Reading a Nanobody Interface: Lecture Notes on Binding an MmcQ/YjbR-Family Protein

The target is a predicted DNA-binding protein of the MmcQ/YjbR family from Xanthomonadales, and its sequence may be one domain of a larger protein. The binder is a nanobody. Its site on the target poses a mixed chemical problem. Val24, Trp26, Cys31 and Met38 offer an apolar surface, while Lys37, Lys55, Lys109 and Arg78 bring positive charge close by. Tyr75 and Leu76 add an edge that is part aromatic, part aliphatic. A binder has to cover the greasy surface without leaving the charged groups poorly matched.

All structures and binding effects described here were computed; none was measured in the laboratory. Residues are numbered sequentially along each chain, not by an antibody scheme.

Target sequence: MAKKASQRDLDSWLGRLPGVSTDVKWGADLCYLVRDKMFCVYCLEGEGKGSLSFKAGEDRFLELTDRPGFVPAPYLARAHWVKLDDTSVLPREELQALLRQAYDLIVAKLPKKVQKELAAG

Starting nanobody sequence: QVKLEESGGGLVQAGGSLRLSCAASGRTSDIDMMGWFRQTPGKERELVAAIQWPGGSTHYADSVKGRFTISRDNAKSTVYLQMNSLKPEDTAVYYCAALSIAEEKFYWGPGTQVTVSS

Predicted structure:
């Protein structure tokens, strides 16, 4: 089993991506945003502490939710989000790739002008 | 698209009260939650109070419990924050926020200053 991802790990991995901010916290949930759209949510406290929800996308939603450790994300399943209660079930490289994919899926929904701005900076 | 406009901020003495209002316009049927955040210089925005739409469940930061009350008026797509027993540490810019789950997006108002003098 891999080591559980911490908030520090997520900040390091996702903070390098263009335009990412983490200044939105709804109770115990830390939201990772790009241009006010969320792509990843990390639970900071309580029973769900350390769990991670993120955009899987239409193409991968069923594949991922069939794997051990993944469930449809509460409230966000209709938008094809998945949840990992325990991030240690994945190698860290695979988790990072899935989070990068979540970021890319959300960026692809932004206006093309904004996408160019993000790619330039 | 959703537009948020705050009102009701201002200067008040410690122990006093203010009522903030946030009017939502546009595609308000897509709003799932509304809330209030506040920010002081050099710090991250912190959630003050939130209310679920339409169920009405509320959440408050520990620092404001018992003093602040969030409420809504569904007919006007408006959320209120009643702030009582104000303290100098409540001084901040207060931002209205709305979350649309369908759009995976947060909407923000321009913010309103609340200043509590000792």
């Amino acid at each position: 089993m891999a080591k559980k991802a911490s908030q520090r790990d997520l900040d390091s991995w996702l903070g390098r991506l263009p335009g990412v901010s983490t200044d939105v916290k709804w109770g115990a949930d830390l939201c990772y945003l790009v241009r006010d759209k969320m792509f990843c949510v990390y639970c900071l406290e309580g029973e769900g502490k350390g769990s991670l929800s993120f955009k899987a996308g239409e193409d991968r939603f069923l594949e991922l939710t069939d794997r051990p450790g993944f469930v449809p994300a509460p409230y966000l399943a209709r938008a094809h989000w998945v949840k990992l209660d325990d991030t240690s079930v994945l190698p860290r490289e695979e988790l990072q790739a899935l989070l990068r994919q979540a970021y890319d899926l959300i960026v692809a929904k932004l206006p093309k002008k904004v996408q160019k701005e993000l790619a330039a900076g | 698209q959703v537009k948020l406009e705050e009102s009701g901020g201002g200067l008040v003495q410690a122990g006093g009260s203010l009522r903030l209002s946030c009017a939502a316009s546009g595609r308000t049927s897509d709003i799932d939650m509304m809330g209030w955040f506040r920010q002081t210089p050099g710090k991250e925005r912190e959630l003050v109070a939130a209310i679920q739409w339409p169920g009405g469940s509320t959440h408050y930061a520990d620092s404001v419990k018992g003093r602040f009350t969030i409420s809504r008026d569904n007919a006007k797509s408006t959320v209120y924050l009643q702030m009582n027993s104000l303290k100098p540490e409540d001084t901040a810019v207060y931002y209205c926020a709305a979350l649309s789950i369908a759009e995976e997006k947060f909407y923000w108002g321009p913010g309103t200053q609340v200043t509590v003098s000792s």

In the starting model, the binder's Met33, Phe37, Leu47 and Ala50 lay against the target's Trp26. Its third loop supplied Leu99 against Met38, Ile101 against Tyr75 and Leu76, and Phe106 among Val24, Trp26, Cys31 and Leu33. Glu104 formed salt bridges with Lys55 and Lys109. This was the first parent sequence; each variant below was compared with the parent sequence current at that point.

1. The first variant combined leucine 99 to alanine, glutamate 104 to isoleucine and phenylalanine 106 to tyrosine. Its predicted affinity decreased greatly, and the parent sequence was kept. In the parent, Leu99 covered the target's Met38, Glu104 paired with Lys55 and Lys109, and Phe106 sat in the apolar cluster around Trp26. The variant's modelled placement was too uncertain to read new contacts from it. Loss of the negative charge facing two lysines probably contributed, but the three replacements cannot be separated.

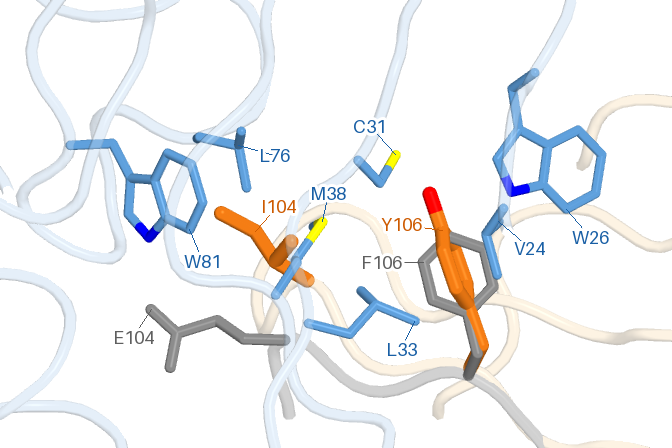
Glutamate 104 to isoleucine and phenylalanine 106 to tyrosine, laid onto the earlier pose, with the old side chains gray, the new ones orange and target residues including Val24, Trp26, Met38 and Trp81 blue. In every panel, a dashed line is a polar contact in that particular model; the description keeps to bonds found in a majority of the models.

2. The next variant carried aspartate 32 to tyrosine and lysine 105 to tyrosine. It was expected to be a much weaker binder, so the parent sequence stood. Asp32, in the first loop, had only grazed the target's Arg78, while Lys105, in the third, had rested against Lys37. No reliable arrangement was modelled for either new tyrosine. Two bulky aromatic rings may have been hard to accommodate together, though the model cannot say which one mattered more.

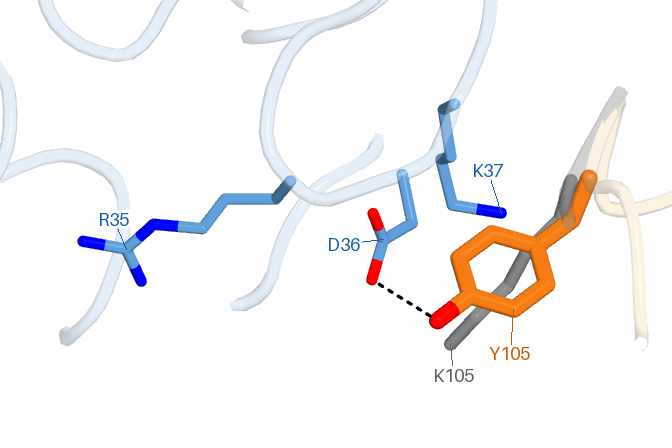
Lysine 105 to tyrosine, shown with the target's Arg35, Asp36 and Lys37.

3. Here glutamate 104 became methionine and lysine 105 became phenylalanine. The pair was predicted to be severely damaging, and the parent sequence was retained. Glu104 had joined its backbone to that of the target's Met38, formed salt bridges with Lys55 and Lys109, and hydrogen-bonded to Trp81. The variant's pose was again too uncertain for its contacts to be trusted. Methionine is uncharged and cannot replace those salt bridges, which is a likely part of the loss; the share due to Phe105 is unknown.

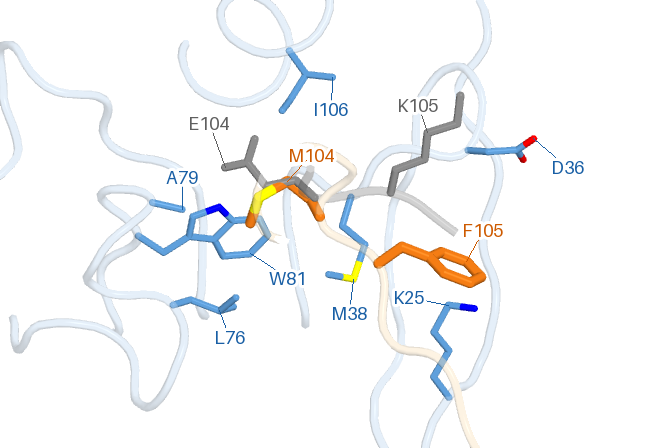
Glutamate 104 to methionine and lysine 105 to phenylalanine, shown with target residues including Asp36, Met38, Trp81 and Ile106.

4. A single replacement followed, aspartate 32 to isoleucine. The modelled interface improved, and this variant became the new parent sequence. Where Asp32 had lightly touched only the target's Arg78, Ile32 also brushed Tyr75 and Leu76. Nearby, the binder's Pro54 now rested against Tyr75, and Ile101 reached Arg78 and Ala79, while Phe37 lost its contact with Val24. An apolar side chain probably suited this partly apolar edge better than a charged one.

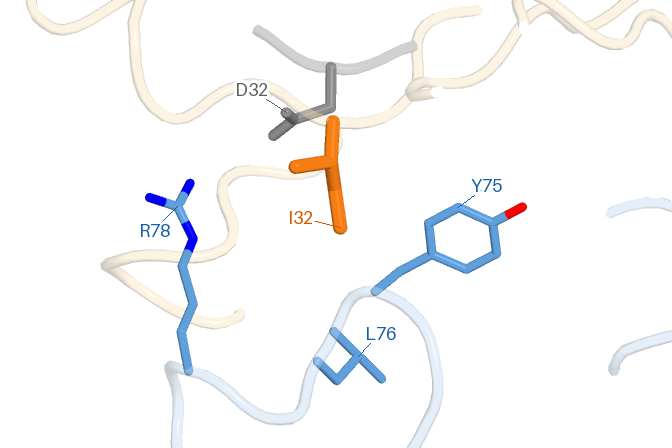
Aspartate 32 to isoleucine, shown with the target's Tyr75, Leu76 and Arg78.

5. Isoleucine 101 to leucine was then tried alone. It was predicted to be tolerated, with affinity essentially unchanged, and the parent sequence was not replaced. Both side chains lay against the target's Leu76, Arg78 and Ala79. Leucine and isoleucine are similar in size and equally apolar, which plausibly explains the near-identical result.

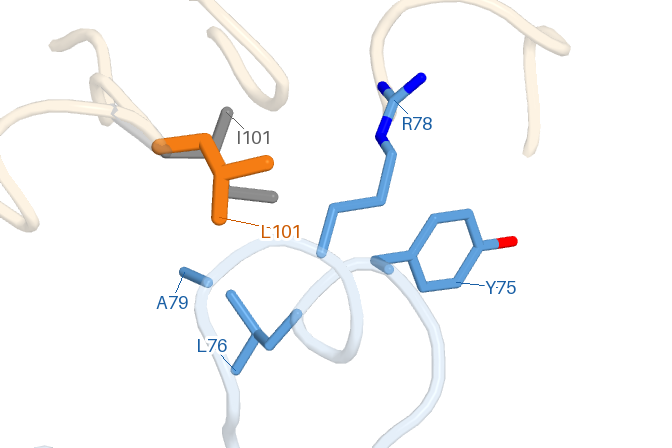
Isoleucine 101 to leucine, shown with the target's Tyr75, Leu76, Arg78 and Ala79.

6. This variant joined proline 54 to leucine with phenylalanine 106 to isoleucine. The modelled interface deteriorated sharply, and neither replacement was carried forward. Leu54 lost the contact Pro54 had made with the target's Tyr75. Ile106 kept Val24, Trp26, Met38 and the backbone pairing with Asp36, but no longer reached Cys31 or Leu33. The binder's Ala102 also lost its backbone hydrogen bond to Lys109. A smaller side chain without a ring probably filled the apolar cluster less well, although Leu54 may share the blame.

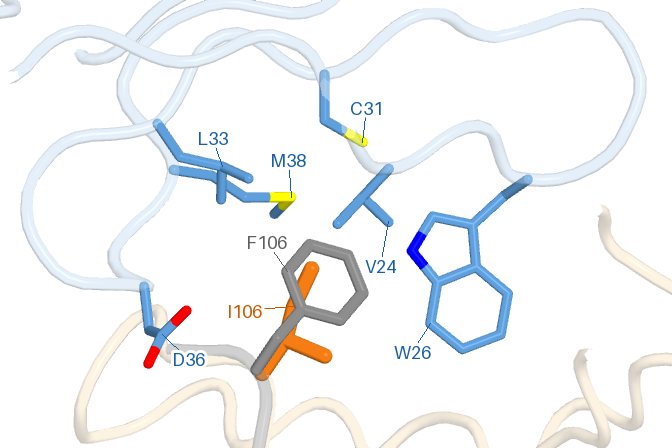
Phenylalanine 106 to isoleucine, shown with target residues including Val24, Trp26, Cys31 and Met38.

7. Methionine 34 to tyrosine was paired with isoleucine 101 to phenylalanine. The variant was expected to be a weaker binder, and the parent sequence remained in place. Tyr34 touched the target's Trp26 as lightly as Met34 had. Phe101, by contrast, held on to Arg78 but lost Leu76 and Ala79. The larger, flat ring may have fitted this spot less snugly than isoleucine, but the effect of Tyr34 was not isolated.

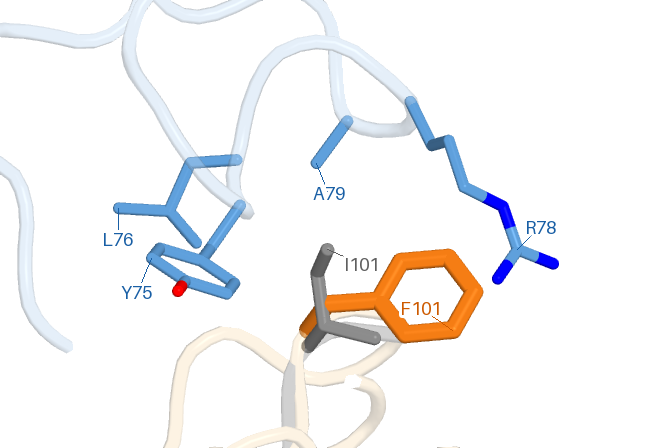
Isoleucine 101 to phenylalanine, shown with the target's Tyr75, Leu76, Arg78 and Ala79.

8. Three replacements came together here: proline 54 to leucine, lysine 105 to glutamine and phenylalanine 106 to tyrosine. The combination was predicted to be strongly harmful, and the parent sequence was unchanged. In that parent, Pro54 met the target's Tyr75, Lys105 lay along Asp36 and Lys37, and Phe106 occupied the cluster around Trp26. The new pose was not dependable enough to compare. Tyrosine would bring a polar hydroxyl to a largely apolar pocket, one possible cost among the three.

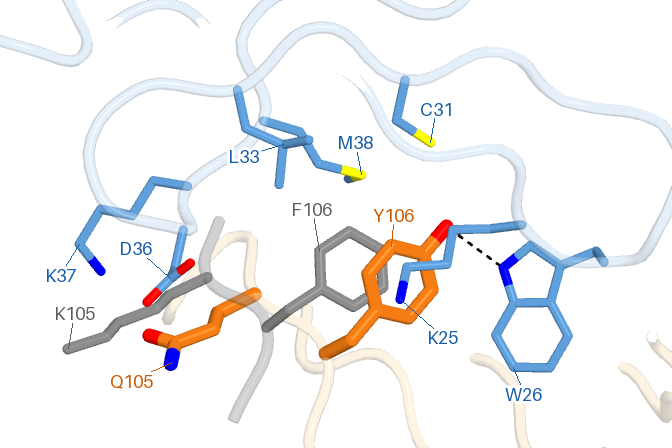
Phenylalanine 106 to tyrosine and lysine 105 to glutamine, shown with target residues including Trp26, Cys31, Asp36 and Lys37.

9. Tryptophan 53 to leucine was combined with glutamate 104 to glutamine. Predicted affinity decreased, and the parent sequence was kept. Trp53 had only skimmed the target's Tyr75, and Leu53 made no lasting contact. Gln104 preserved the backbone pairing with Met38 and hydrogen-bonded to Lys55 and Trp81, but the salt bridges with Lys55 and Lys109 were gone. Glutamine is similar in size to glutamate yet neutral, so the missing charge is a reasonable suspect, with some doubt left by Leu53.

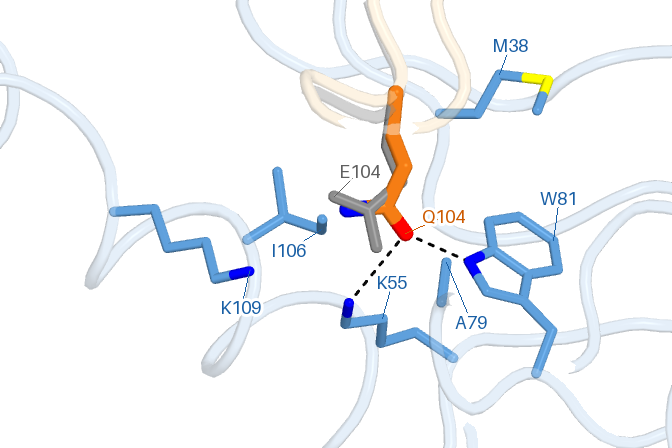
Glutamate 104 to glutamine, shown with target residues including Met38, Lys55, Trp81 and Lys109.

10. The following variant changed isoleucine 32 to valine, proline 54 to glutamate and glycine 55 to aspartate. Together these were predicted to be advantageous, and all three entered the new parent sequence. Val32 kept the light contacts of Ile32 with the target's Tyr75, Leu76 and Arg78. Glu54 touched Tyr75 less closely than Pro54 had, but Asp55 gained both contact and a hydrogen bond with it, and the binder's Ser57 added another. Glu104 lost its hydrogen bond to Trp81. The new polar contacts with Tyr75 may explain the gain, though no single replacement can claim it.

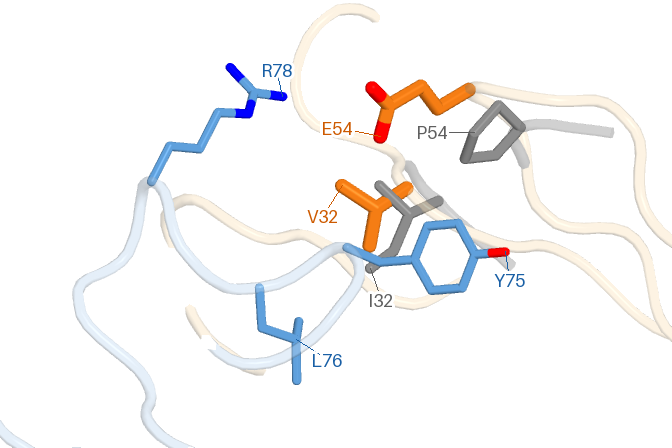
Isoleucine 32 to valine and proline 54 to glutamate, shown with the target's Tyr75, Leu76 and Arg78.

11. Alanine 102 to leucine was tested by itself. It was predicted to be harmful, and the parent sequence stayed. The backbone of residue 102 hydrogen-bonded to the target's Lys109 both before and after, so the listed contacts do not account for the loss. The extra bulk of leucine may simply have been unwelcome in this part of the third loop.

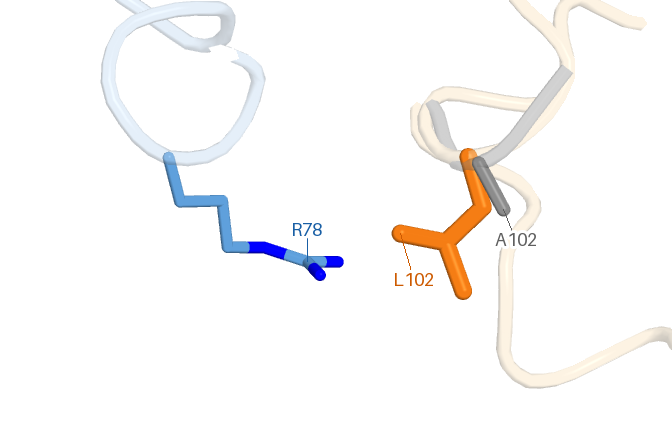
Alanine 102 to leucine, shown with the target's Arg78.

12. Leucine 99 to isoleucine was another single replacement. It was expected to yield a far weaker binder and was not adopted. Ile99 still lay against the target's Met38 and even gained contact with Trp26. The contacts therefore fail to explain the large drop. What the comparison does show is that keeping a side chain apolar was not sufficient here; its shape may matter too.

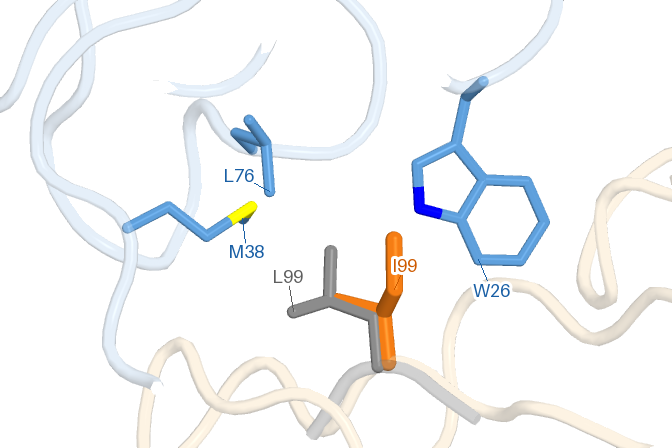
Leucine 99 to isoleucine, shown with the target's Trp26, Met38 and Leu76.

13. Glutamine 52 to phenylalanine was introduced along with alanine 102 to leucine. The modelled interface deteriorated, leaving the parent sequence as it was. Phe52 met the target's Tyr75 just as Gln52 had, and residue 102 kept its backbone bond to Lys109. The binder's Asp30 gained a salt bridge with Arg78, but Ile101 lost contact with that arginine and Phe106 lost its backbone pairing with Asp36. Leu102 had already been unfavorable alone, so Phe52 need not be at fault; its own effect stayed unresolved.

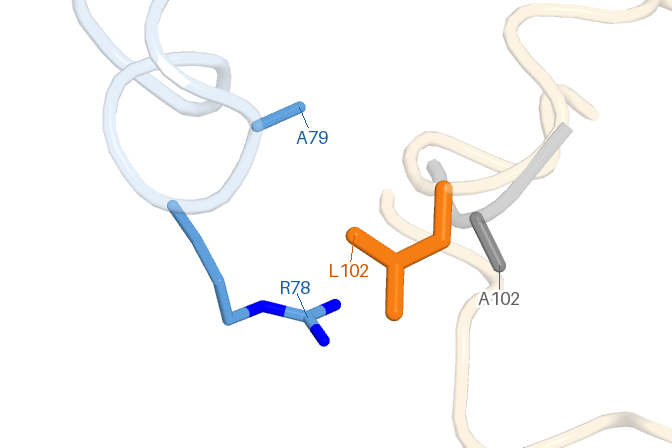
Alanine 102 to leucine, in the variant that also changed glutamine 52, shown with the target's Arg78 and Ala79.

14. Methionine 33 to isoleucine stood alone in the next variant. Its predicted affinity was lower, and methionine was retained in the parent sequence. Ile33 still covered the target's Trp26, and the binder's Ala97 joined it there, but Ser57 lost its hydrogen bond to Tyr75. Isoleucine is shorter and branched, and may have served less well than the longer methionine, though the contacts give only a partial account.

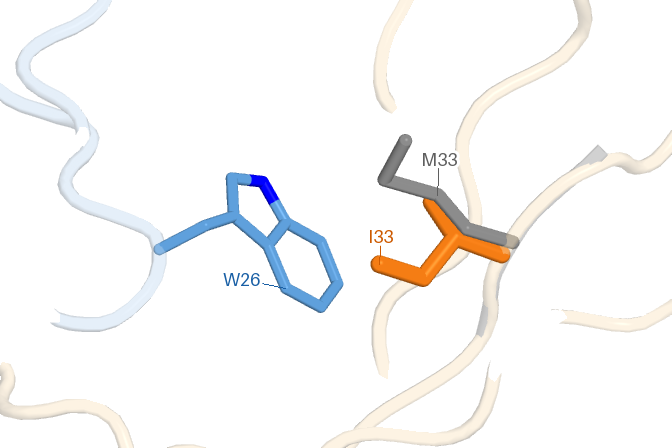
Methionine 33 to isoleucine, shown with the target's Trp26.

15. Serine 57 to lysine accompanied phenylalanine 106 to tryptophan. This variant was predicted to be highly damaging, and the parent sequence was preserved. Lys57 lost the hydrogen bond to the target's Tyr75. Trp106 kept only Trp26, giving up Val24, Cys31, Leu33, Met38 and the backbone pairing with Asp36. The binder's Met33 moved from Trp26 to Tyr75, and Ala50 also left Trp26. The larger double ring was probably too big for the space phenylalanine filled, but Lys57 may have added to the harm.

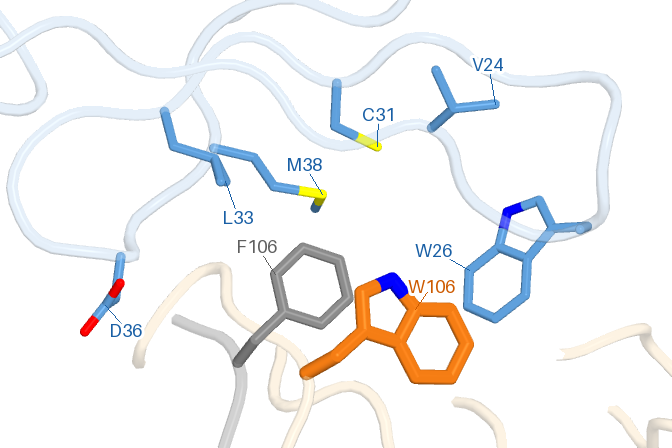
Phenylalanine 106 to tryptophan, shown with target residues including Val24, Trp26, Cys31 and Met38.

16. Serine 29 to arginine was combined with tryptophan 53 to phenylalanine. The variant was expected to be a stronger binder, and both replacements passed into the new parent sequence. Arg29 touched the target's Arg78 as faintly as Ser29 had, and neither Trp53 nor Phe53 held a stable contact. The one recorded gain was a closer approach of the binder's Glu54 to Tyr75. That is thin evidence, so the cause of the improvement remains open.

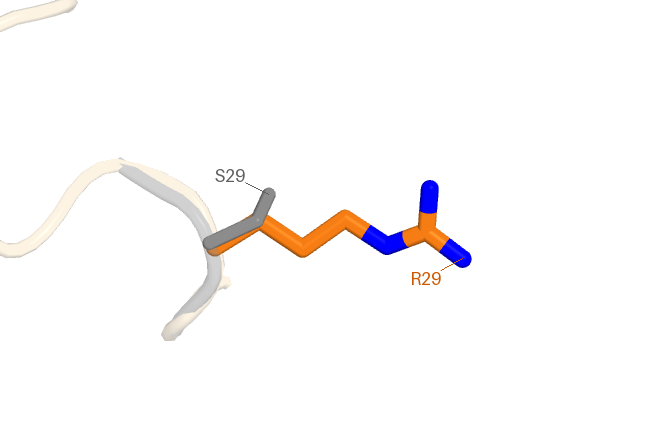
Serine 29 to arginine, with no target residue close enough to be drawn.

17. Glycine 35 to aspartate was paired with isoleucine 101 to valine. The result was predicted to be very harmful, and the parent sequence was left alone. Val101 kept every contact of Ile101, with the target's Leu76, Arg78 and Ala79. Asp35 formed a new hydrogen bond to Trp26, yet Ala50 lost Trp26, Glu54 lost Tyr75, and Asp55 lost its hydrogen bond to Tyr75. Placing a charge beside an apolar cluster is a plausible cause, and Val101 looks the less likely culprit, although neither was tested alone.

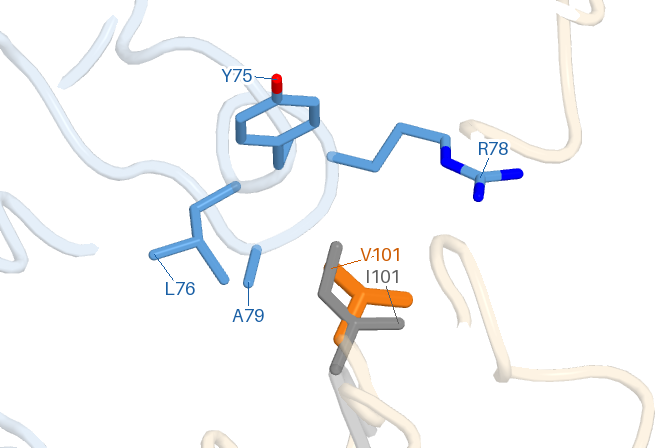
Isoleucine 101 to valine, shown with the target's Tyr75, Leu76, Arg78 and Ala79.

18. Aspartate 30 to glutamate, leucine 99 to asparagine and alanine 102 to leucine were made together. Predicted affinity fell heavily, and none of the three was kept. Previously, Asp30 had just reached the target's Arg78, Leu99 had covered Met38, and the backbone of Ala102 had bonded to Lys109. The modelled pose was too doubtful to show what replaced these contacts. Polar asparagine is a poor match for apolar Met38, and Leu102 had been unfavorable alone, so at least two replacements may have contributed.

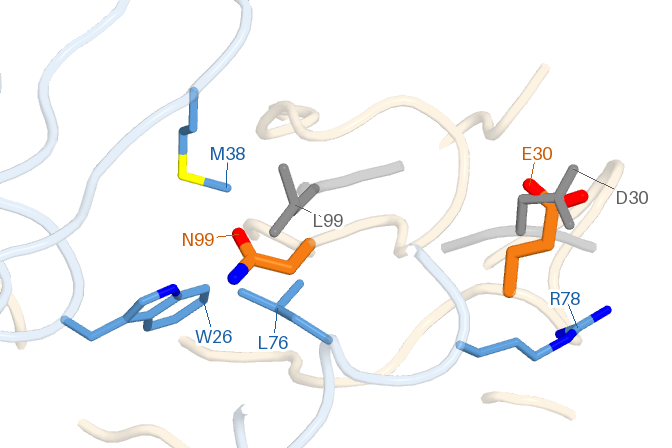
Leucine 99 to asparagine and aspartate 30 to glutamate, shown with the target's Trp26, Met38, Leu76 and Arg78.

19. Glutamine 52 to tyrosine was joined by isoleucine 101 to aspartate. The modelled interface improved, and the variant became the parent sequence. Tyr52 kept the contact with the target's Tyr75 and added a hydrogen bond to Trp26. Asp101 gave up Leu76 and Ala79 but formed a salt bridge with Arg78, and the binder's Glu103 formed one with Lys37. Some contacts were lost, including that of Phe106 with Leu33. Opposite charges now paired at Arg78, which may have outweighed the lost apolar contact, but Tyr52 could equally have helped.

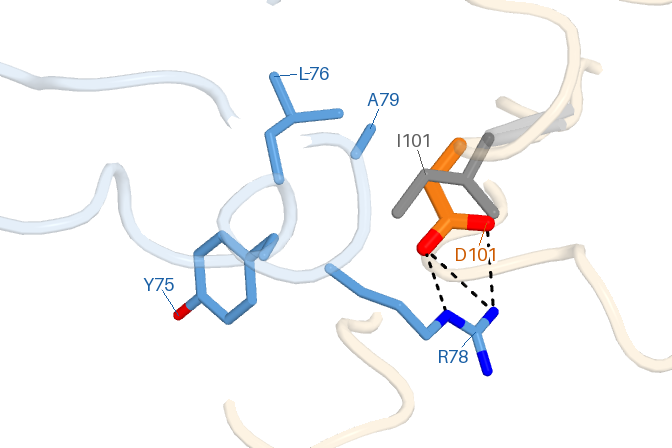
Isoleucine 101 to aspartate, shown with the target's Tyr75, Leu76, Arg78 and Ala79.

This last parent sequence was the best design overall, and its predicted affinity was far higher than that of the starting nanobody. It differed from the start by arginine 29, valine 32, tyrosine 52, phenylalanine 53, glutamate 54, aspartate 55 and aspartate 101.

Final nanobody sequence: QVKLEESGGGLVQAGGSLRLSCAASGRTRDIVMMGWFRQTPGKERELVAAIYFEDGSTHYADSVKGRFTISRDNAKSTVYLQMNSLKPEDTAVYYCAALSDAEEKFYWGPGTQVTVSS

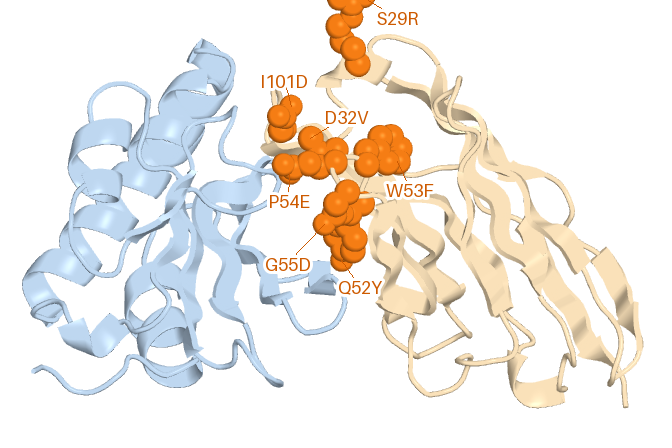
The whole final complex, with the target pale blue, the binder pale orange and the side chains that differ from the start as orange spheres.

What does this target want from a binder? The predictions favor an apolar core around the target's Trp26 and Met38. At binder position 99, leucine was preferred: isoleucine alone brought a large loss, and alanine and asparagine failed in combinations. At 33, methionine was favored over isoleucine. At 106, phenylalanine is the safest choice, since tyrosine, isoleucine and tryptophan all appeared in much weaker variants, though never alone. Small residues are advisable at 102, where leucine was unfavorable even by itself, and probably at 35, where aspartate was tried only in company.

Around that core, the predictions favor matching charge. Glutamate at 104 faces Lys55 and Lys109, and every variant that replaced it with a neutral residue was weaker, always alongside other changes. Lysine at 105 is best kept: in the final model it forms a salt bridge with Asp36, and its replacements occurred only in much weaker combinations. At 101, leucine matched isoleucine, while aspartate, able to pair with Arg78, came with a gain shared with Tyr52.

Near Tyr75, an apolar residue at 32 was favored over aspartate. Glutamate at 54 and aspartate at 55 arrived together in an improved variant, so their separate worth is unknown, as is that of arginine 29 and phenylalanine 53. The main things to avoid are neutralizing Glu104, reshaping the side chains at 99 and 106, and adding bulk at 102. A retained contact is no guarantee either: isoleucine 99 and leucine 102 kept theirs and were still predicted to bind less well.